# Recognizing an aspartate and its flanking loops on a C_GCAxxG_C_C protein

An aspartate on a short helix, with a loop to either side, marks this site on a C_GCAxxG_C_C family protein from Nitrospirota. Its partner here is a three-helix minibinder of 73 residues. All structures and binding outcomes below are computed predictions, not assay results.

Target sequence: MSVNRVDDVLSLFKKGFNCAQSLLAVYGNELGIEYGTALKLASTFGGGIARKGDTCGAVTGALMVIGLKFGTADVKNKASSARTYELSREFIKRFQARNSSTICRDLLGFDISLKDKLEAEESKKIFTQCPAYVKDAADILEEIL

Starting binder: MSARERKARLIRQVKALLRELYAARLAKGWMSNDPAERRESLERQFRNINRSNEADLRRLRERIRALIELVRQ

The two are predicted to dock like this:
């Protein structure tokens, strides 16, 4: 059941979409958000939030999916809000257990804000680490959703 | 060996591998030369490693070994 979604996420990443776009487009579309809208919405979270090397796009993308499925647009619905935060913290805990961090700079071992100063071959090598993190995030979503 | 002793050994192994990974990344010029930033990054990850269960530690050990190989290629 879950293998098709995980494979779809990795396929989008391979096409050049960032980690957050890949997760939100696949899972978000199943949750009712228009595919192109999901891609646009998630676009700024690549490279650890706007290429600053902060929270990994695999994490922020997954958190947007959790919010979409469990979140509430009603400020008075405290139970739904509490559950959404609980599931979000559980996602973060599981991701950290697999990767020891949620921070792009920690995960890549490289300050992505300096990407343009790398030669193309070295840049490619650093980013071959990302599919594993995207897959981890998708796998955890399959456990939680 | 007790489960507690086995887990403590795994924690030490994972931390040692993470230091090795950071040394390899530094030698490649991937990481900042700022020692304080590297220390904070390691300490942040060590805190998560200290809280990990045995199964997650074994998984993380394998992940870090693979990353070291990638960096050294």
């Amino acid at each position: 059941m879950s293998v098709n979604r995980v494979d779809d996420v990795l396929s989008l990443f391979k096409k050049g979409f960032n980690c957050a776009q890949s997760l939100l487009a696949v899972y978000g579309n199943e949750l009712g958000i228009e595919y192109g809208t999901a891609l646009k919405l998630a676009s700024t979270f690549g490279g650890g939030i706007a290429r600053k090397g902060d929270t990994c796009g695999a994490v922020t993308g997954a958190l947007m999916v959790i919010g979409l499925k469990f979140g509430t647009a009603d400020v008075k619905n405290k139970a739904s809000s509490a559950r959404t935060y609980e599931l979000s913290r559980e996602f973060i805990k599981r991701f950290q257990a697999r990767n020891s961090s949620t921070i792009c700079r920690d995960l890549l071992g490289f300050d992505i804000s300096l990407k343009d100063k790398l030669e193309a071959e070295e840049s490619k090598k650093i980013f071959t680490q990302c599919p594993a993190y995207v897959k981890d995030a998708a796998d955890i979503l399959e456990e939680i959703l | 060996m007790s489960a507690r002793e086995r887990k403590a050994r795994l924690i030490r192994q994972v931390k040692a591998l993470l230091r090795e990974l950071y040394a390899a990344r530094l030698a490649k010029g991937w990481m900042s030369n700022d020692p304080a930033e590297r220390r904070e990054s390691l300490e942040r990850q060590f805190r998560n490693i200290n809280r990990s269960n045995e199964a997650d530690l074994r998984r993380l050990r394998e992940r870090i070994r693979a990353l070291i190989e990638l960096v050294r290629q």

The aspartate is target D106, initially approached by binder R25, S41, R44 and Q45. Every residue mentioned with a number above 73 belongs to the target; the rest belong to the binder. Each trial modifies the parent sequence, meaning the best design so far, and is judged against it.

## Helix 2 and the loop before it

Trial 1, N33L/D34S/A36G/Q45R, ranks better and becomes the parent sequence. R45 keeps the glutamine's contacts with target S100, S101 and D106 and adds hydrogen bonds to the backbone of N99 and D106, plausibly through its longer reach and extra donors. L33 gains contact with target R105, and neighbouring S32 forms a backbone hydrogen bond with G109. Positions 34 and 36 make no lasting contact. No single edit can take the credit.

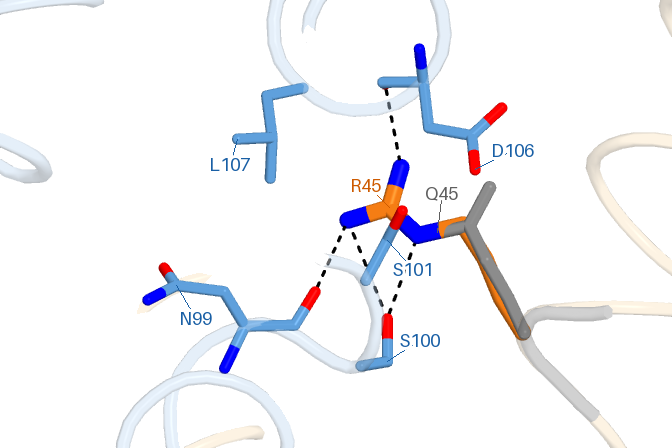
Q45R beside target N99, S100 and D106, with the old side chain gray, the new one orange and target residues blue. Each close-up shows one of several predicted models, with close polar atoms joined by dashes; only those that persist from model to model count as bonds in the text.

Trial 2, M31S/R45Y/L67Y, ranks far worse. In the parent sequence, M31 touches target G109, R45 links N99 to D106, and L67 rests against Q129. The variant cannot be placed reliably, so its contacts offer no explanation.

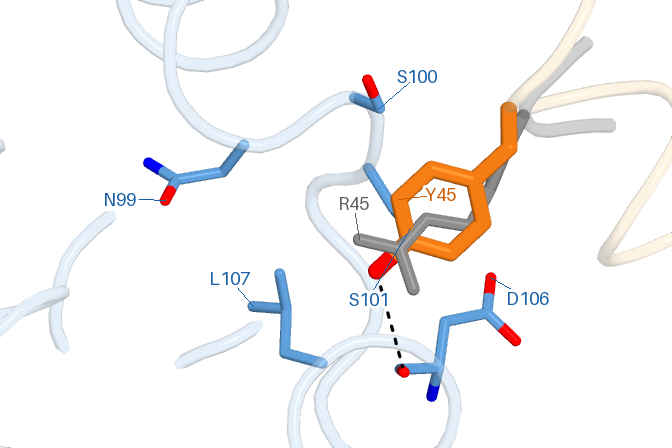
R45Y with target N99, S100 and D106.

In trial 3, R12A/E37Q/N53D, predicted affinity is higher, and all three edits are kept. These positions lie in helix 1, helix 2 and the second loop. None engages the target consistently before or after, leaving the gain unexplained by contacts.

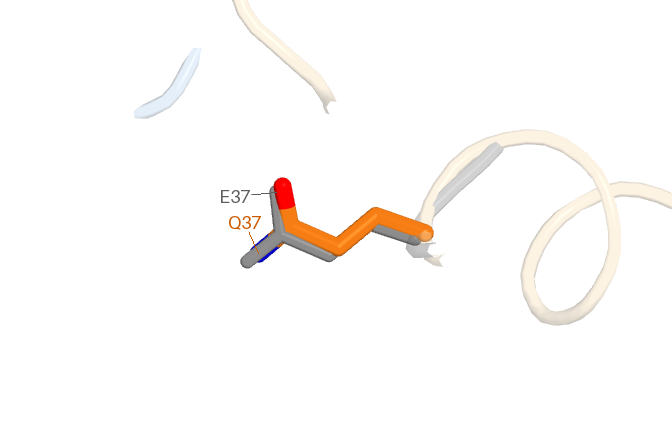
E37Q, with no target residue near enough to draw.

Trial 4, L33I/D56K/L70V, is expected to hurt greatly. Residue 33 trades target R105 for D111, and the S32 bond to G109 disappears. On helix 3, K56 brings positive charge near target K93, while the shorter V70 hardly reaches T128 and Q129. Both repulsion and looser packing may contribute.

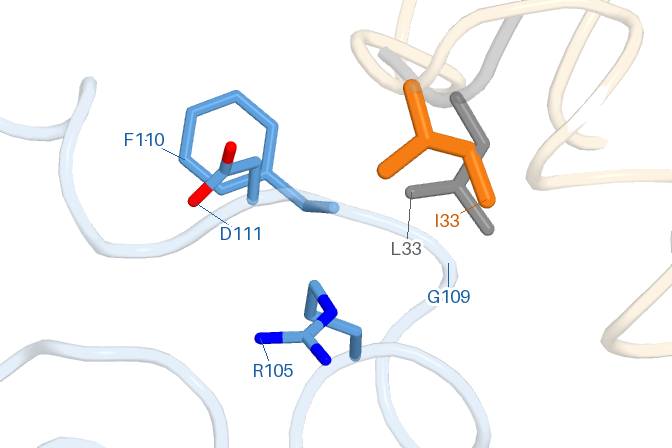
L33I among target R105, G109, F110 and D111.

With M31R/S41T/R45S in trial 5, predicted affinity is much lower. Serine seems too short to reproduce the hydrogen bonds of R45. T41 touches target D106 but loses its hydrogen bond there, and R31 gives up contact with G109. Binder R25 also releases the D106 backbone, so the aspartate loses bonds on several sides.

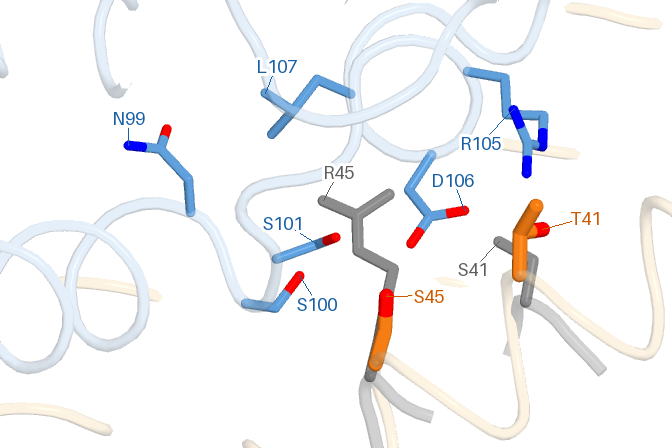
R45S and S41T near target S100, R105 and D106.

## Helix 1, the first loop and their neighbours

Trial 6, R25K/R44H/N48G/D56N, ranks worse. On helix 1, K25 retains hydrogen bonds to target L107, L108 and Q129 but misses the D106 backbone. H44 loses the salt bridge to D106, G48 loses its hold on S100, and N56 still touches A97. Lysine appears to be only a partial substitute for arginine's broad array of donors.

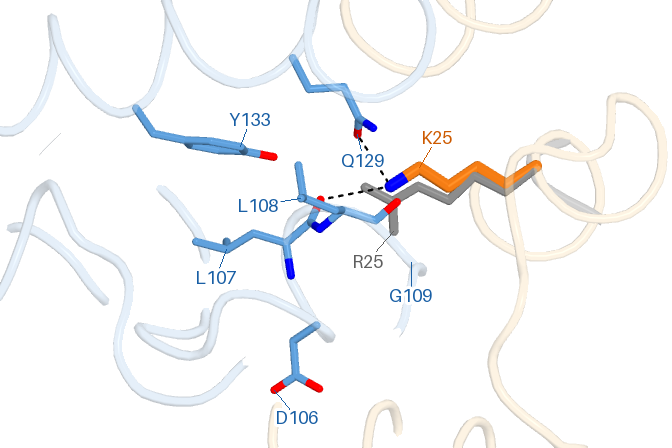
R25K facing target D106, L107, L108 and Q129.

Trial 7, W30Y/L33R/D53S/D56Q, is predicted to be very harmful. In the first loop, Y30 covers target K125 and I126 but not Q129, which the larger tryptophan reaches. R33 gains a salt bridge to D106, yet sits near positive R105, and the S32 bond to G109 is lost. Positions 53 and 56 show no change in contacts. An added salt bridge need not improve a design.

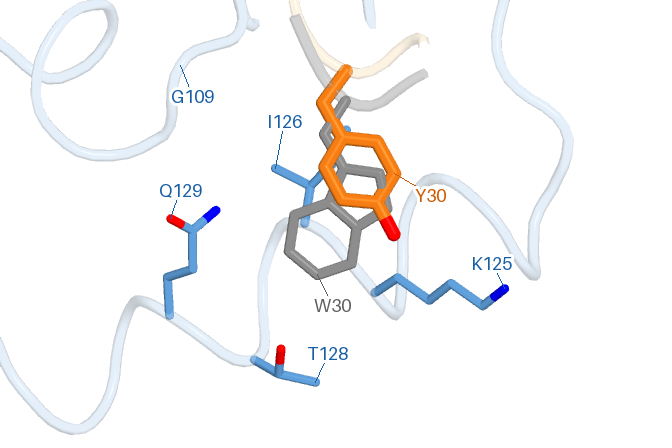
W30Y against target K125, I126 and Q129.

R25E/W30Q/D56L/L70Q, trial 8, ranks far worse. E25 loses the entire arginine network, as expected of a carboxylate that cannot donate hydrogen bonds to backbone carbonyls. Q30 has only a backbone bond to target K125 in place of the ring's packing. Q70 leaves T128 and Q129, while L56 stays against A97.

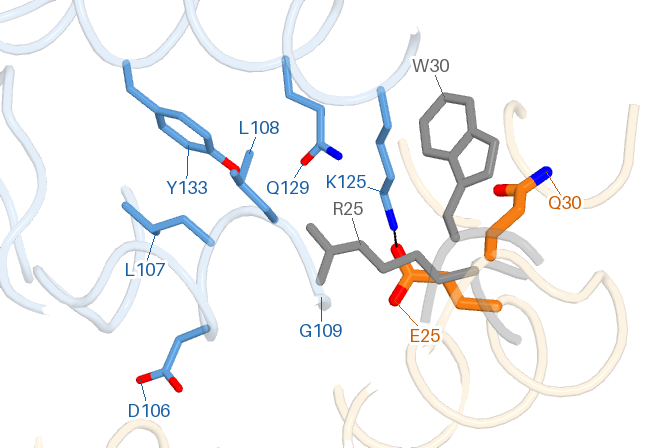
W30Q and R25E with target D106, L107, K125 and Q129.

Trial 9 restores four starting residues through L33N/S34D/R45Q/D53N, and predicted affinity is lower. Q45 lacks arginine's bonds to the backbone of target N99 and D106, N33 leaves R105, and S32 detaches from G109, F110 and D111. Positions 34 and 53 remain out of contact. This mirrors trial 1, again without separating the edits.

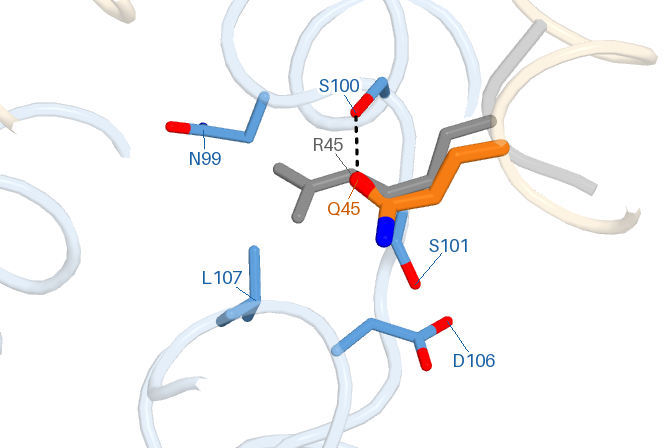
R45Q beside target N99, S100 and D106.

Trial 10, W30E/R45Y/D56W/L67S, is expected to hurt badly. It removes the tryptophan and leucine that meet target Q129, the arginine that bonds to S100, and the aspartate beside A97. No dependable arrangement of the complex emerges, so the new contacts are unknown.

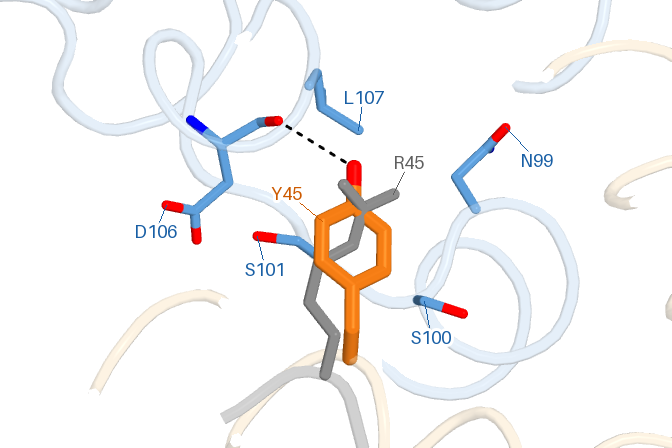
R45Y near target S100, S101 and D106.

For trial 11, Q13E/W30L/R45H/D53S, predicted affinity is far lower. L30 keeps target K125 and I126 but misses Q129. H45 bonds to S100 and D106 but not N99, and R25 loses its bond to the D106 backbone. Positions 13 and 53 have no stable partners. The smaller residues at 30 and 45 each seem to do only part of the job.

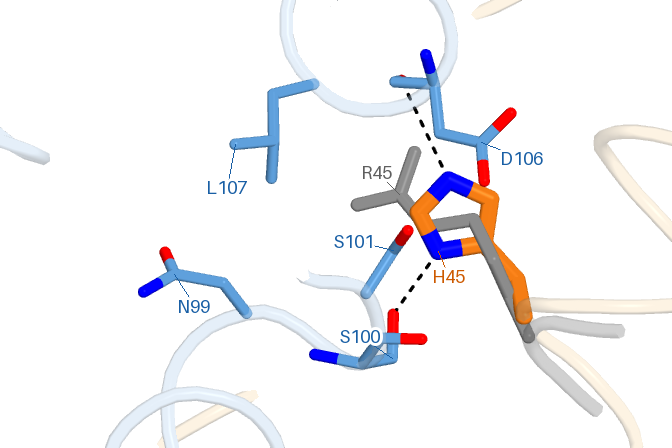
R45H alongside target N99, S100 and D106.

Trial 12, R25F/S32K/V71T, ranks far worse. Phenylalanine has no side-chain donors and only grazes the region where R25 forms hydrogen bonds. K32 still touches target F110 but loses the bonds to G109 and D111. T71 gives up a marginal contact with Q129, from which W30 and L70 also withdraw.

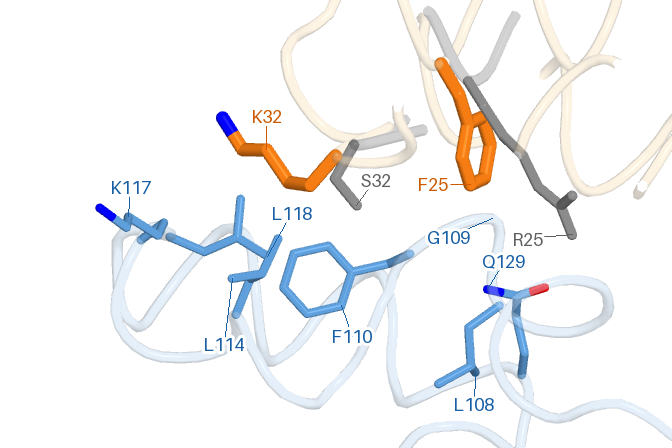
R25F and S32K near target L108, G109, F110 and Q129.

## The interface edges and helix 3

Trial 13, K28N/R51E/S52T, is predicted to be helpful and supplies the new parent sequence. In the second loop, T52 gains contact with target A97, perhaps through its added methyl group. N28 brushes K125, and E51, like the arginine before it, has no regular partner. Elsewhere, N48 bonds to target Q96 and L33 reaches F110. Each edit's share is unresolved.

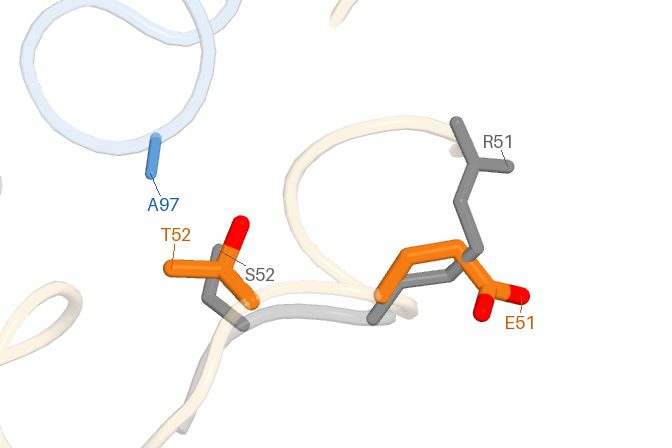
S52T and R51E with target A97.

Trial 14, W30Y/L33Y/D56M/L60S, ranks worse. Y30 again misses target Q129. Y33 gains hydrogen bonds to D106 but abandons leucine's contacts with G109, F110 and D111. On helix 3, M56 adds contact with R98, whereas S60 loses N99 and S100. The new interactions apparently do not repay the lost packing.

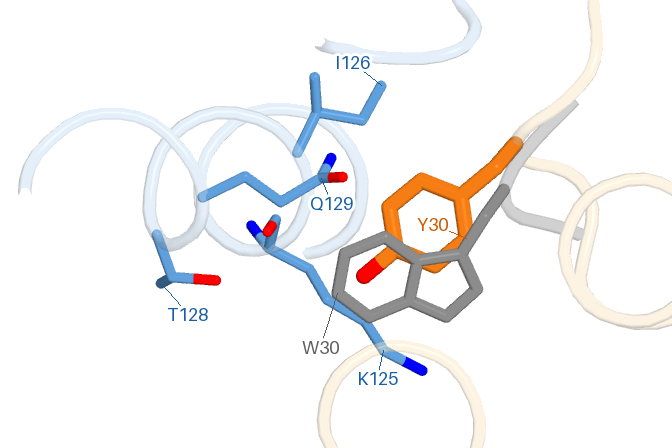
W30Y beside target K125, I126, T128 and Q129.

Predicted affinity is much lower after Y22W/D56S/L67F/L70F in trial 15. W22 now lies against target G109, while M31 loses that contact and R25 loses its packing against L108. Both phenylalanines keep Q129, F67 adds Y133, and S56 keeps A97. The larger rings may disturb their neighbours, though the contacts do not clearly explain so large a drop.

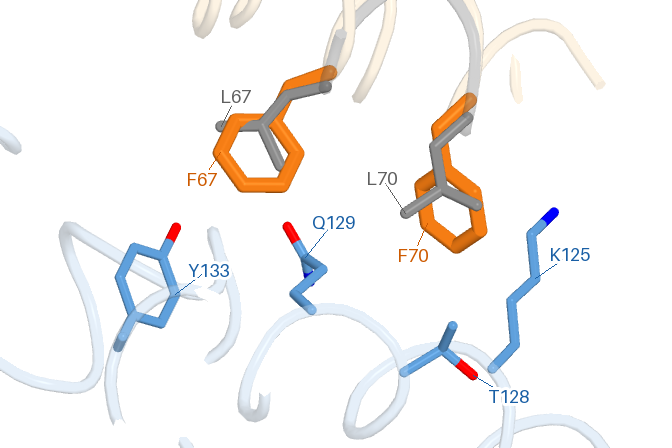
L67F and L70F facing target T128, Q129 and Y133.

Trial 16, R25Y/D56P/L60S, is predicted to be harmful. Y25 preserves contact with target L108 and G109 and a hydrogen bond to Q129, but not the bonds to the D106 and L107 backbone. S60 exchanges leucine's packing for a bond to the R98 backbone. P56 still touches A97, although proline may strain helix 3.

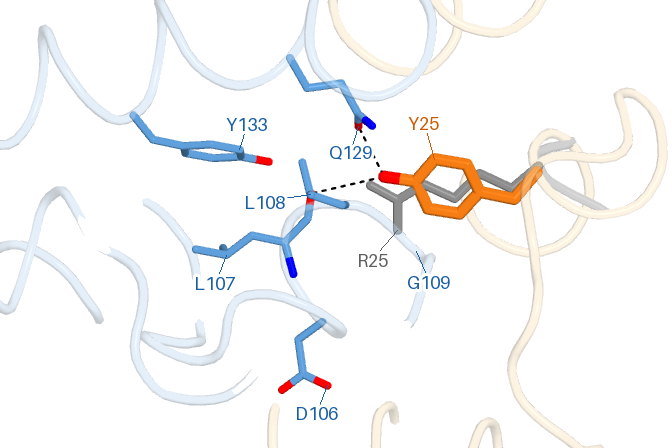
R25Y among target D106, L107, G109 and Q129.

Trial 17, S41P/L60V/L67A, ranks far worse. P41 has no hydroxyl to bond to target D106, V60 moves from N99 and S100 to R98, and A67 scarcely reaches Q129. The binder shifts on the target, suggesting that the replaced residues together help to seat it.

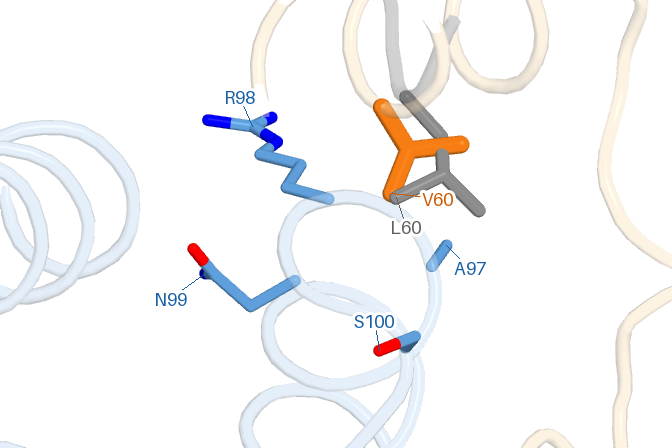
L60V near target A97, R98, N99 and S100.

## The whole interface

The best design is the parent sequence from trial 13, which ranks far better than the start. It carries R12A/K28N/N33L/D34S/A36G/E37Q/Q45R/R51E/S52T/N53D.

Final binder: MSARERKARLIAQVKALLRELYAARLANGWMSLSPGQRRESLERRFRNINETDEADLRRLRERIRALIELVRQ

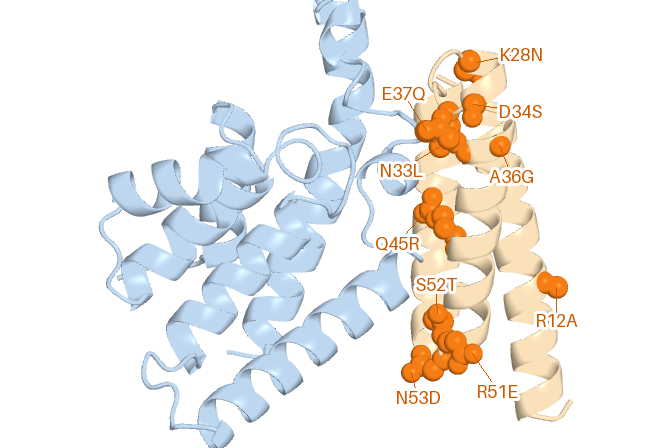
The final complex, with the target pale blue, the binder pale orange and side chains that differ from the start as orange spheres.

Because the edits always come in groups, preferences at single positions are inferences. The predictions favor hydrogen-bond donors around target D106 and the nearby backbone: arginines at binder positions 25 and 45, serine at 41, a salt-bridging arginine at 44, and asparagine at 48 beside S100. Binder R63 pairs with target D136, though no trial varies it.

Around this polar centre, the predictions favor closely fitted packing. Binder W30 spans target K125, I126 and Q129, while M31, S32 and L33 follow the loop from G109 to D111. T52 meets A97, L60 covers N99 and S100, and L67 and L70 lie against Q129. Many side chains at position 56 reach A97, but no replacement for aspartate appears in an improved design.

The predictions disfavor designs that replace the central arginines with shorter, aromatic or acidic residues, shrink W30, resize the helix 3 leucines, or place further positive charge beside target K93 or R105.